Substitutions in an antibody Fv against Methanoplanus kynurenine formamidase

The target, kynurenine formamidase from Methanoplanus: MAVYDVTRKVCDRLMAYPGDPAAEIYSQTTDHCMVSEISMCSHSGTHIDAPRHYLPKGCSVDMIDPFRLIGPVVVVDSGVKCGEIAAECFLSELRNENCKRLLIKTGFSYEDKFREDYPYLSEGAARMIADAGLLSFGIDTPSVDPYGGSGENHRIILSENIPIIELLNLSDVKSGSYFMYALPLRLNGLDGSPARVILTDPEDELL

The starting Fv: VH: DVQLQESGPGLVKPSQSLSLTCTVTGYSITSIHRSNWIRQFPGNKLEWMGYINSDGNTNYNPSLKSRISITRDTSKNQFFLQLNSVTTEDTATYYCAIQIKLYPYWGQGTLVTVSA VL: DIVLTQSPTIMSVSPGEKVTLTCSASSSVDSSQLYWYQQKPGSSPKVWIYSASKRESGVPARFSGSGSGTSYSLTISSMEAEDAASYFCLQSYVFPRTFGGGTKLELK

This is the structural model for those sequences.
């Protein structure tokens, strides 16, 4: 049974979306233990967007049904290195009744620095995701929206109560079916959370 | 297999309300992403009227927004259309349609005539 | 609202002839959200082409769709009697979803 940790490390080299606070870690040692103070954006590293991120009355991250974030998932390698990801890239998966959770791999999985030309969803792709009624959607880029855009793809997807997972590291993952655990912190009332995301082999029996 | 059946009065008087039921068999409506009403006028023009989604939230055609209500009863596996203050221009064949993923399934349609 | 204009409204075609139906949008539609429906008398509409160019299951290979932006077409390479029907385009790009006015295709 293979286990893929598709979570970016939180450290001083963690990329930050321009304008967001950087992660800061202060460690101290006392007589008996080590304790660290962590300061980071709710959307730092691999993280989950709740509807509240773009919708003032939307569901907060602590209220997302865990069923949306735990279960069978399909990974599609788009092969896109920059620019728009068109709906055609994963249309067959969106039409497949058994594909309820979808992750998109791009060339960005191999990158550890922010760049403005990261791959992003076309508006048509975002609408197709919303139209398919996925339980959750994820991508390895900083955002589903183009850099400098108005956030329309977030609003389209989040308006259907579909949480968005961003900044995955799918470099070691091939297209196929897996079982996902995408676990946010239970941050009361917030718009998103850093998350640990794990993929395992598909579980198709006795659970 | 999935089947949809529209039911309701075939004749409605002007200024009254049109009420239709869609009964779904072969699939639970709580698992359906969007449950739609579409109508087809004499002359074959089609109009999307609106939907109710799996969360119970609605989205209506702005042309109808003050007159339309779409609801559901999950225990009966049914969803409903109410169109208020009808006129003869609301005479049409009314279809229910459900969307499982991206696949639409349509009912057979029911003609509703609005006349005095 | 995006208005879809279909032409011609009625078309009579001999068996074996090539048929091209058009759908013009009042503003740009992402091709992934453009559909064609077929409707025979007494039946409900059926999805025939999805994502502008992809045939639904069971649709004969003589049907093809093309286009982007504001201009889309449905082509039948060789007309068969069973193809006589009404054809509608639909956009699902923005709400409200809108249909074209339809083209009635008749066998000559």
């Amino acid at each position: 049974m293979a286990v893929y940790d598709v979570t970016r490390k939180v450290c001083d080299r963690l990329m930050a979306y321009p304008g967001d606070p950087a992660a800061e870690i202060y460690s101290q040692t006392t007589d008996h233990c080590m304790v660290s103070e962590i300061s980071m954006c709710s959307h730092s590293g691999t993280h989950i967007d709740a509807p509240r991120h773009y919708l003032p009355k939307g569901c907060s991250v602590d209220m997302i049904d865990p069923f949306r974030l735990i279960g069978p998932v399909v990974v599609v390698d788009s092969g896109v290195k920059c620019g728009e990801i068109a709906a055609e890239c994963f249309l067959s998966e969106l039409r497949n009744e058994n594909c309820k959770r979808l992750l998109i791999k791009t060339g960005f999985s191999y990158e550890d620095k922010f760049r403005e030309d990261y791959p992003y969803l076309s508006e048509g792709a975002a609408r197709m995701i919303a139209d398919a009624g996925l339980l959750s959607f994820g991508i390895d880029t900083p955002s589903v929206d183009p850099y400098g855009g108005s956030g329309e793809n977030h609003r389209i997807i989040l308006s259907e109560n579909i949480p968005i997972i961003e900044l995955l590291n799918l470099s070691d993952v091939k297209s196929g079916s897996y079982f996902m655990y995408a676990l946010p912190l239970r941050l009361n009332g917030l718009d998103g959370s850093p998350a640990r995301v794990i993929l395992t082999d598909p579980e198709d029996e006795l659970l | 297999d999935v089947q949809l059946q529209e039911s309701g009065p075939g004749l409605v008087k002007p200024s009254q309300s049109l009420s239709l039921t869609c009964t779904v068999t072969g699939y639970s409506i709580t698992s359906i992403h969007r449950s739609n009403w579409i109508r087809q006028f004499p002359g074959n023009k089609l109009e999307w009227m609106g939907y109710i989604n799996s969360d119970g939230n609605t989205n209506y055609n702005p042309s109808l927004k003050s007159r339309i209500s779409i609801t559901r009863d999950t225990s009966k596996n049914q969803f409903f259309l109410q169109l208020n203050s009808v006129t003869t221009e609301d005479t049409a064949t009314y279809y229910c349609a459900i969307q499982i993923k991206l696949y639409p399934y349509w009912g057979q349609g029911t003609l509703v005539t609005v006349s005095a | 609202d995006i208005v879809l204009t279909q032409s011609p409204t009625i078309m009579s075609v001999s068996p074996g002839e090539k048929v091209t139906l058009t759908c013009s949008a009042s503003s740009s539609v992402d091709s992934s959200q453009l559909y064609w429906y077929q409707q025979k008398p007494g039946s409900s509409p059926k999805v025939w082409i999805y994502s502008a160019s992809k045939r639904e299951s069971g649709v004969p290979a003589r049907f093809s769709g093309s286009g982007s932006g504001t201009s889309y077409s449905l082509t039948i390479s060789s007309m068969e009697a069973e193809d006589a029907a009404s054809y509608f385009c639909l956009q699902s790009y923005v709400f409200p979803r809108t249909f074209g006015g339809g083209t009635k295709l008749e066998l000559k």

The site is mostly helical. One target stretch, around L91 to E97, meets the binder's CDR-H3 and the region around CDR-L2. Another, from E123 to A132, faces loops of both chains, and target E160 and N161 lie by the heavy chain. Target R95, R127, D131 and E160 supply charge, while L91, L94 and M128 offer hydrophobic surface.

All structures here are models, and every verdict on binding comes from computation rather than experiment. Numbering is sequential along each chain, with binder residues marked heavy or light. Each round is compared with the parent sequence, the best design up to that point.

1. What do heavy Y27E, heavy Y51K and light Y50R do together? Prediction: They are very harmful, and the parent sequence stays. The variant cannot be reliably placed on the target, so its contacts are unknown. In the parent, heavy Y27 hydrogen-bonds to target E97, light Y50 rests against target L91 and R95, and heavy Y51 grazes target E160. Putting glutamate beside E97 and arginine beside R95 could cause repulsion, though no single substitution can be blamed.

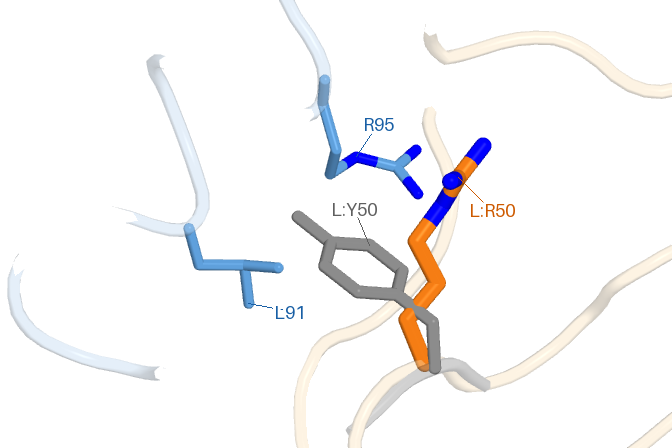
Light Y50R, overlaid on the parent's pose near target L91 and R95, with the old side chain gray, the new one orange and target residues blue. The close-ups each come from a single predicted structure, whose polar contacts are dashed; the description keeps to bonds found in a majority of the models.

2. How do light Q33M and light K54H fare? Prediction: The pair is superior by the score and is carried forward. In CDR-L1, light Q33 hydrogen-bonds to the backbone of target G124, whereas methionine lies against target R127, M128 and D131. A flexible, nonpolar chain plausibly suits this helix face. In CDR-L2, light 54 trades contact with target L91 for a hydrogen bond to target E88.

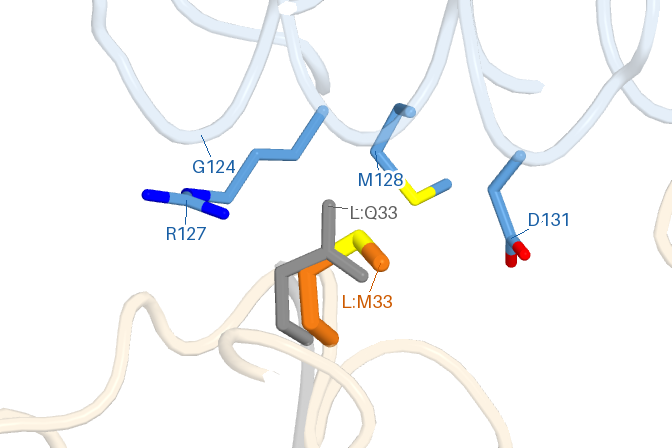
Light Q33M with target G124, R127, M128 and D131.

3. What follows from heavy R34S, D55T and I100Q? Prediction: The set is harmful and is dropped. Heavy R34, in CDR-H1, forms salt bridges with target D131 and E160, while the short, neutral serine makes no lasting contact. Heavy 55 and 100 only brush the target before and after, so the lost charge pairing is the likeliest cause. Heavy H33 and K101 also lose some of their hold.

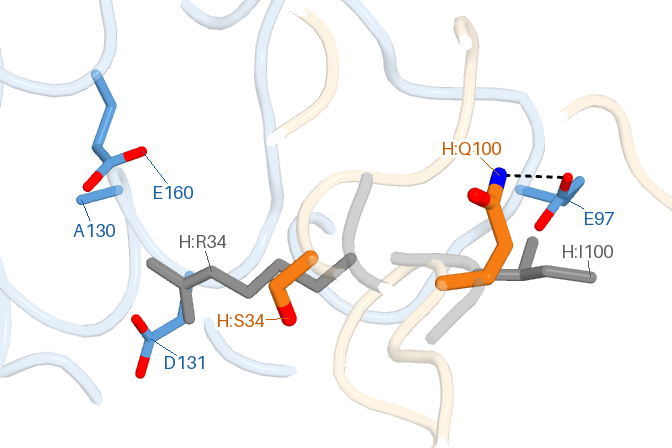
Heavy R34S and I100Q with target E97, A130, D131 and E160.

4. Do heavy N57I and Y103H make a difference? Prediction: They are harmless, but bring no gain and are not kept. Heavy 57, in CDR-H2, goes from no stable contact to skimming target S159. Heavy Y103, in CDR-H3, only grazes target R95 in this parent, while histidine nestles against it and hydrogen-bonds to its side chain and backbone. A richer set of contacts need not mean a better design.

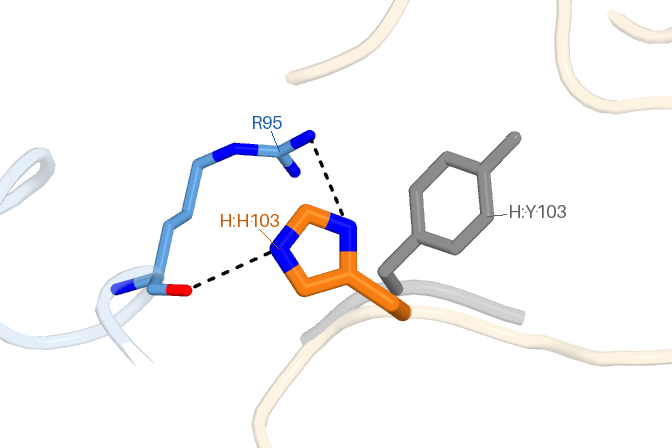
Heavy Y103H beside target R95.

5. What about heavy I100N and K101Y in CDR-H3? Prediction: This variant is far inferior by the score and is discarded. Heavy K101 hydrogen-bonds to the backbone of target E93, L94, N96 and C99, where a helix gives way to a loop. Lysine's positive tip is well suited to the exposed carbonyls at a helix end. Tyrosine leans on target L94, R95 and E97 but makes none of those bonds, which probably explains much of the loss. Heavy 100 stays marginal, shifting from target E97 toward D131 and A132.

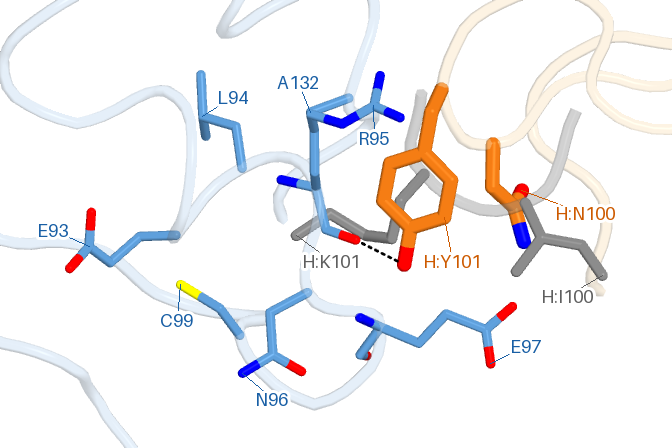
Heavy K101Y and I100N with target E93, L94, R95, N96, E97, C99 and A132.

6. What happens with light H54K and Y93F? Prediction: The two are harmless, and the parent is retained. The restored lysine gives up the bond to target E88 and returns to target L91. In CDR-L3, phenylalanine keeps the backbone hydrogen bond from light 93 to target R127 and adds contact with target E123 and G124. The tyrosine hydroxyl seems dispensable, and the tie hints that light M33 mattered more than H54 in round 2.

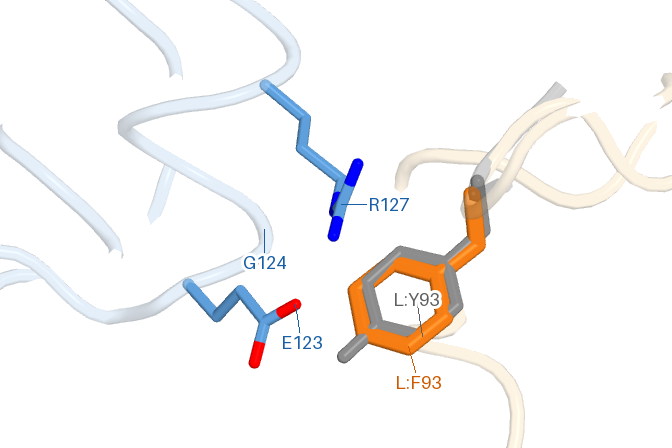
Light Y93F with target E123, G124 and R127.

7. And if light Y93F comes with heavy Q99Y? Prediction: The result is about level by the score, so neither is adopted. Heavy Q99, in CDR-H3, hydrogen-bonds to the backbone of target D131, while tyrosine finds no consistent partner. Light F93 again meets target E123 and G124 and keeps its backbone bond to R127. The glutamine's bond appears expendable, unless a new one from light D30 to target G124 offsets it.

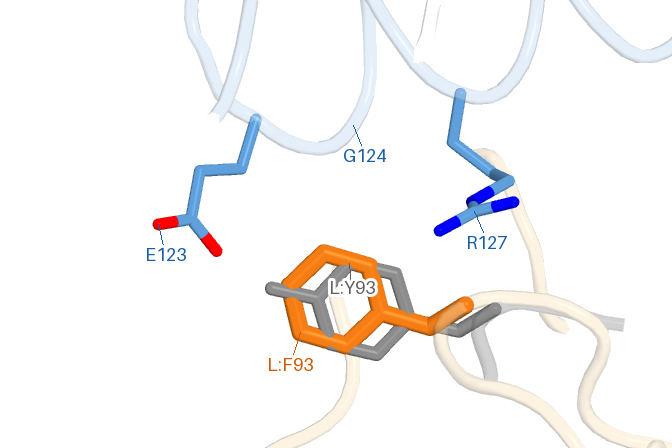
Light Y93F beside target E123, G124 and R127.

8. How do light D30E and Y93L compare with the parent? Prediction: Together they are helpful, and both enter the parent sequence. Light D30, in CDR-L1, simply rests against target G124. Glutamate, longer by one carbon, also hydrogen-bonds to target S122 and the G124 backbone. This is the start of a helix, where free backbone NH groups generally welcome a carboxylate. Light L93 keeps the backbone bond to target R127 but turns its side chain toward E123, and light F95 takes up contact with R127. Either substitution, or both, could supply the gain.

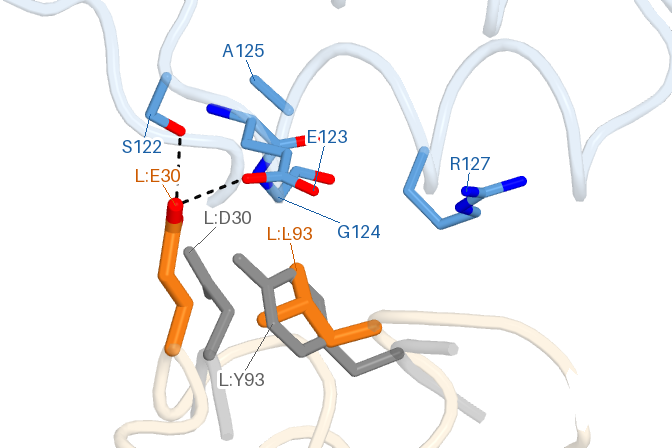
Light D30E and Y93L with target S122, E123, G124, A125 and R127.

9. What is the effect of heavy L102I and light Y50I? Prediction: The combination is strongly harmful and goes no further. Heavy L102, in CDR-H3, sits among target L94, R95, M128, D131 and A132. Isoleucine loses L94, and neighbouring heavy K101 loses its bond to that residue's backbone. Light 50, a framework position, still touches target R95, now without an aromatic ring. These modest shifts do not fully explain so large a drop, but isoleucine's earlier branching may fit either spot poorly.

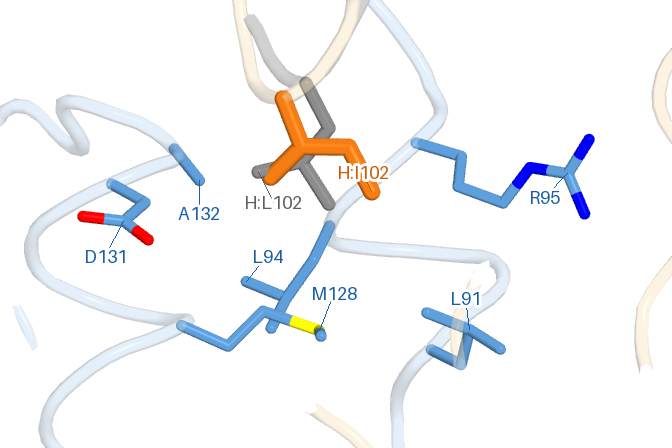
Heavy L102I among target L91, L94, R95, M128, D131 and A132.

10. Where do light S51G, L93F and R97Y lead? Prediction: The trio is inferior by the score, leaving the parent in place. Light R97, in CDR-L3, forms a salt bridge with target D131, which the uncharged tyrosine hardly reaches. Light F93 contacts target E123 and G124 but here lacks the backbone bond to R127, and light G51 loses serine's faint contact with target L91 and M128. Since F93 is tolerated in rounds 6 and 7, the missing salt bridge is the leading suspect.

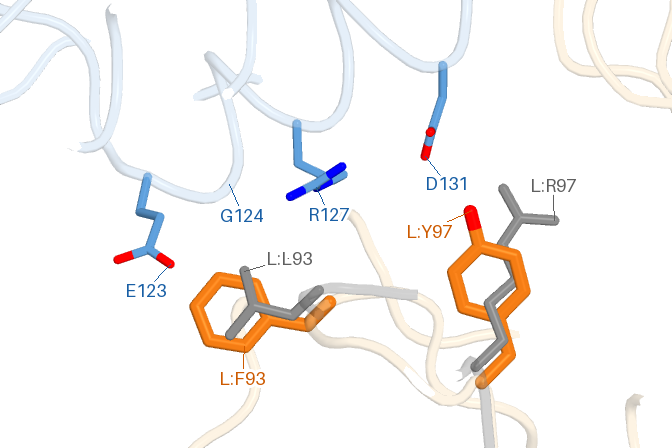
Light L93F and R97Y with target E123, G124, R127 and D131.

11. What comes of heavy S31E, heavy I32P and light S92A? Prediction: They are helpful as a group, and all are carried forward. Heavy 31 and 32, in CDR-H1, have no persistent target contact before or after, and light 92 remains at the fringe of target R127 and D131. Elsewhere, heavy D55 gains a hydrogen bond to target N161 and light Y50 regains target L91. However, heavy H33 lets go of target A130 and D131, and light R97 nears the like-charged target R127. The contacts leave the gain unexplained, though proline may reshape or stiffen the loop.

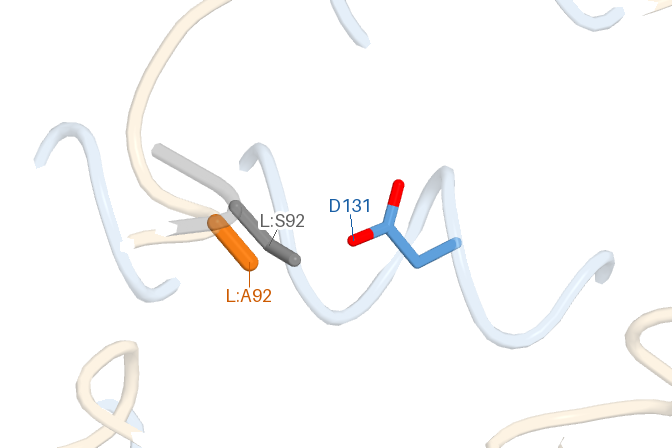
Light S92A near target D131.

12. How do heavy R34Q and light F95L turn out? Prediction: Both together are harmless, without displacing the parent. Glutamine gives up the salt bridges to target D131 and E160, yet still touches and hydrogen-bonds to D131, while heavy N53 picks up a bond to E160. Set beside the serine of round 3, this suggests that reach and hydrogen bonding can stand in for charge at heavy 34. Light L95 contacts target R127 as phenylalanine does.

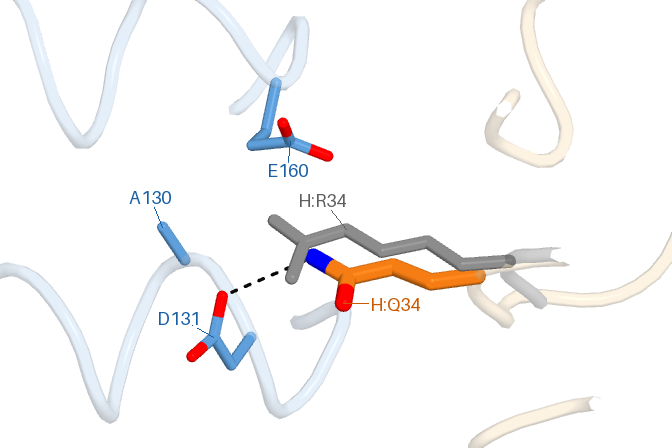
Heavy R34Q with target A130, D131 and E160.

13. What if light F95L is paired with heavy Y103H? Prediction: This pairing is harmful and is set aside. Histidine, like tyrosine, lies along target R95 and bonds to its backbone, and leucine preserves the contact with target R127. Each substitution has appeared in a harmless variant, and the contacts offer no clear reason for the decline.

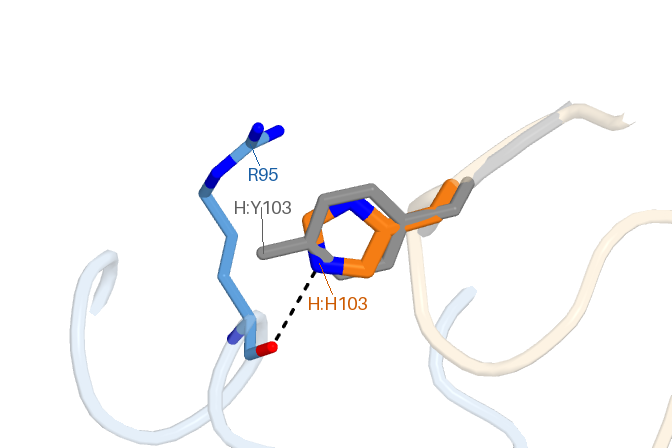
Heavy Y103H next to target R95.

14. What do heavy R34Q, N57I and Y103H give in combination? Prediction: The variant is roughly even by the score, and the parent stands. Heavy Q34 again replaces the salt bridges with a hydrogen bond to target D131. Heavy I57 reaches target E160, where asparagine makes no regular contact. Heavy H103 stays against target R95, bonding to its side chain instead of its backbone.

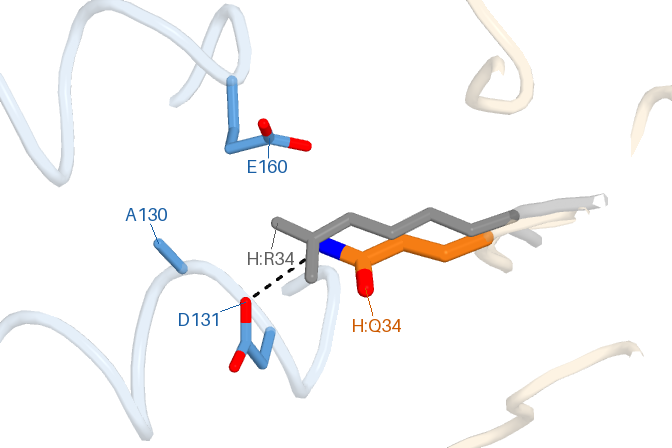
Heavy R34Q beside target A130, D131 and E160.

The best design is that of round 11, far superior to the start by the score and with a confidently modelled interface. It carries heavy S31E and I32P, and light D30E, Q33M, K54H, S92A and Y93L.

Its sequence: VH: DVQLQESGPGLVKPSQSLSLTCTVTGYSITEPHRSNWIRQFPGNKLEWMGYINSDGNTNYNPSLKSRISITRDTSKNQFFLQLNSVTTEDTATYYCAIQIKLYPYWGQGTLVTVSA VL: DIVLTQSPTIMSVSPGEKVTLTCSASSSVESSMLYWYQQKPGSSPKVWIYSASHRESGVPARFSGSGSGTSYSLTISSMEAEDAASYFCLQALVFPRTFGGGTKLELK

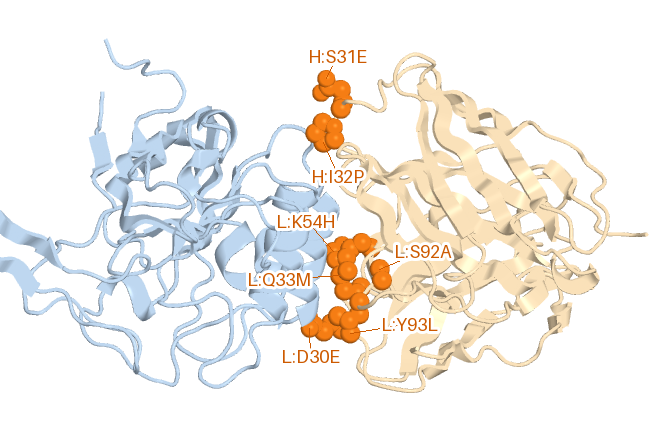
The final complex, with the target pale blue, the binder pale orange and side chains that differ from the start as orange spheres.

What does this target want from a binder? The predictions favor a CDR-H3 with lysine at heavy 101 for the backbone of target L94, N96 and C99, and leucine at heavy 102 among target L94, M128 and A132. They favor tyrosine at light 50 against target L91 and R95. Around target D131, they prefer arginine at light 97 and a long hydrogen-bond donor, arginine or glutamine, at heavy 34. Along the helix beginning at target E123, they favor glutamate at light 30, methionine at light 33 and leucine at light 93, although each arrives with another substitution.

With the same caveat, the predictions argue against serine at heavy 34, tyrosine at heavy 101 or light 97, isoleucine at heavy 102 together with light 50, heavy H103 paired with light L95, and new like charges facing target R95 or E97.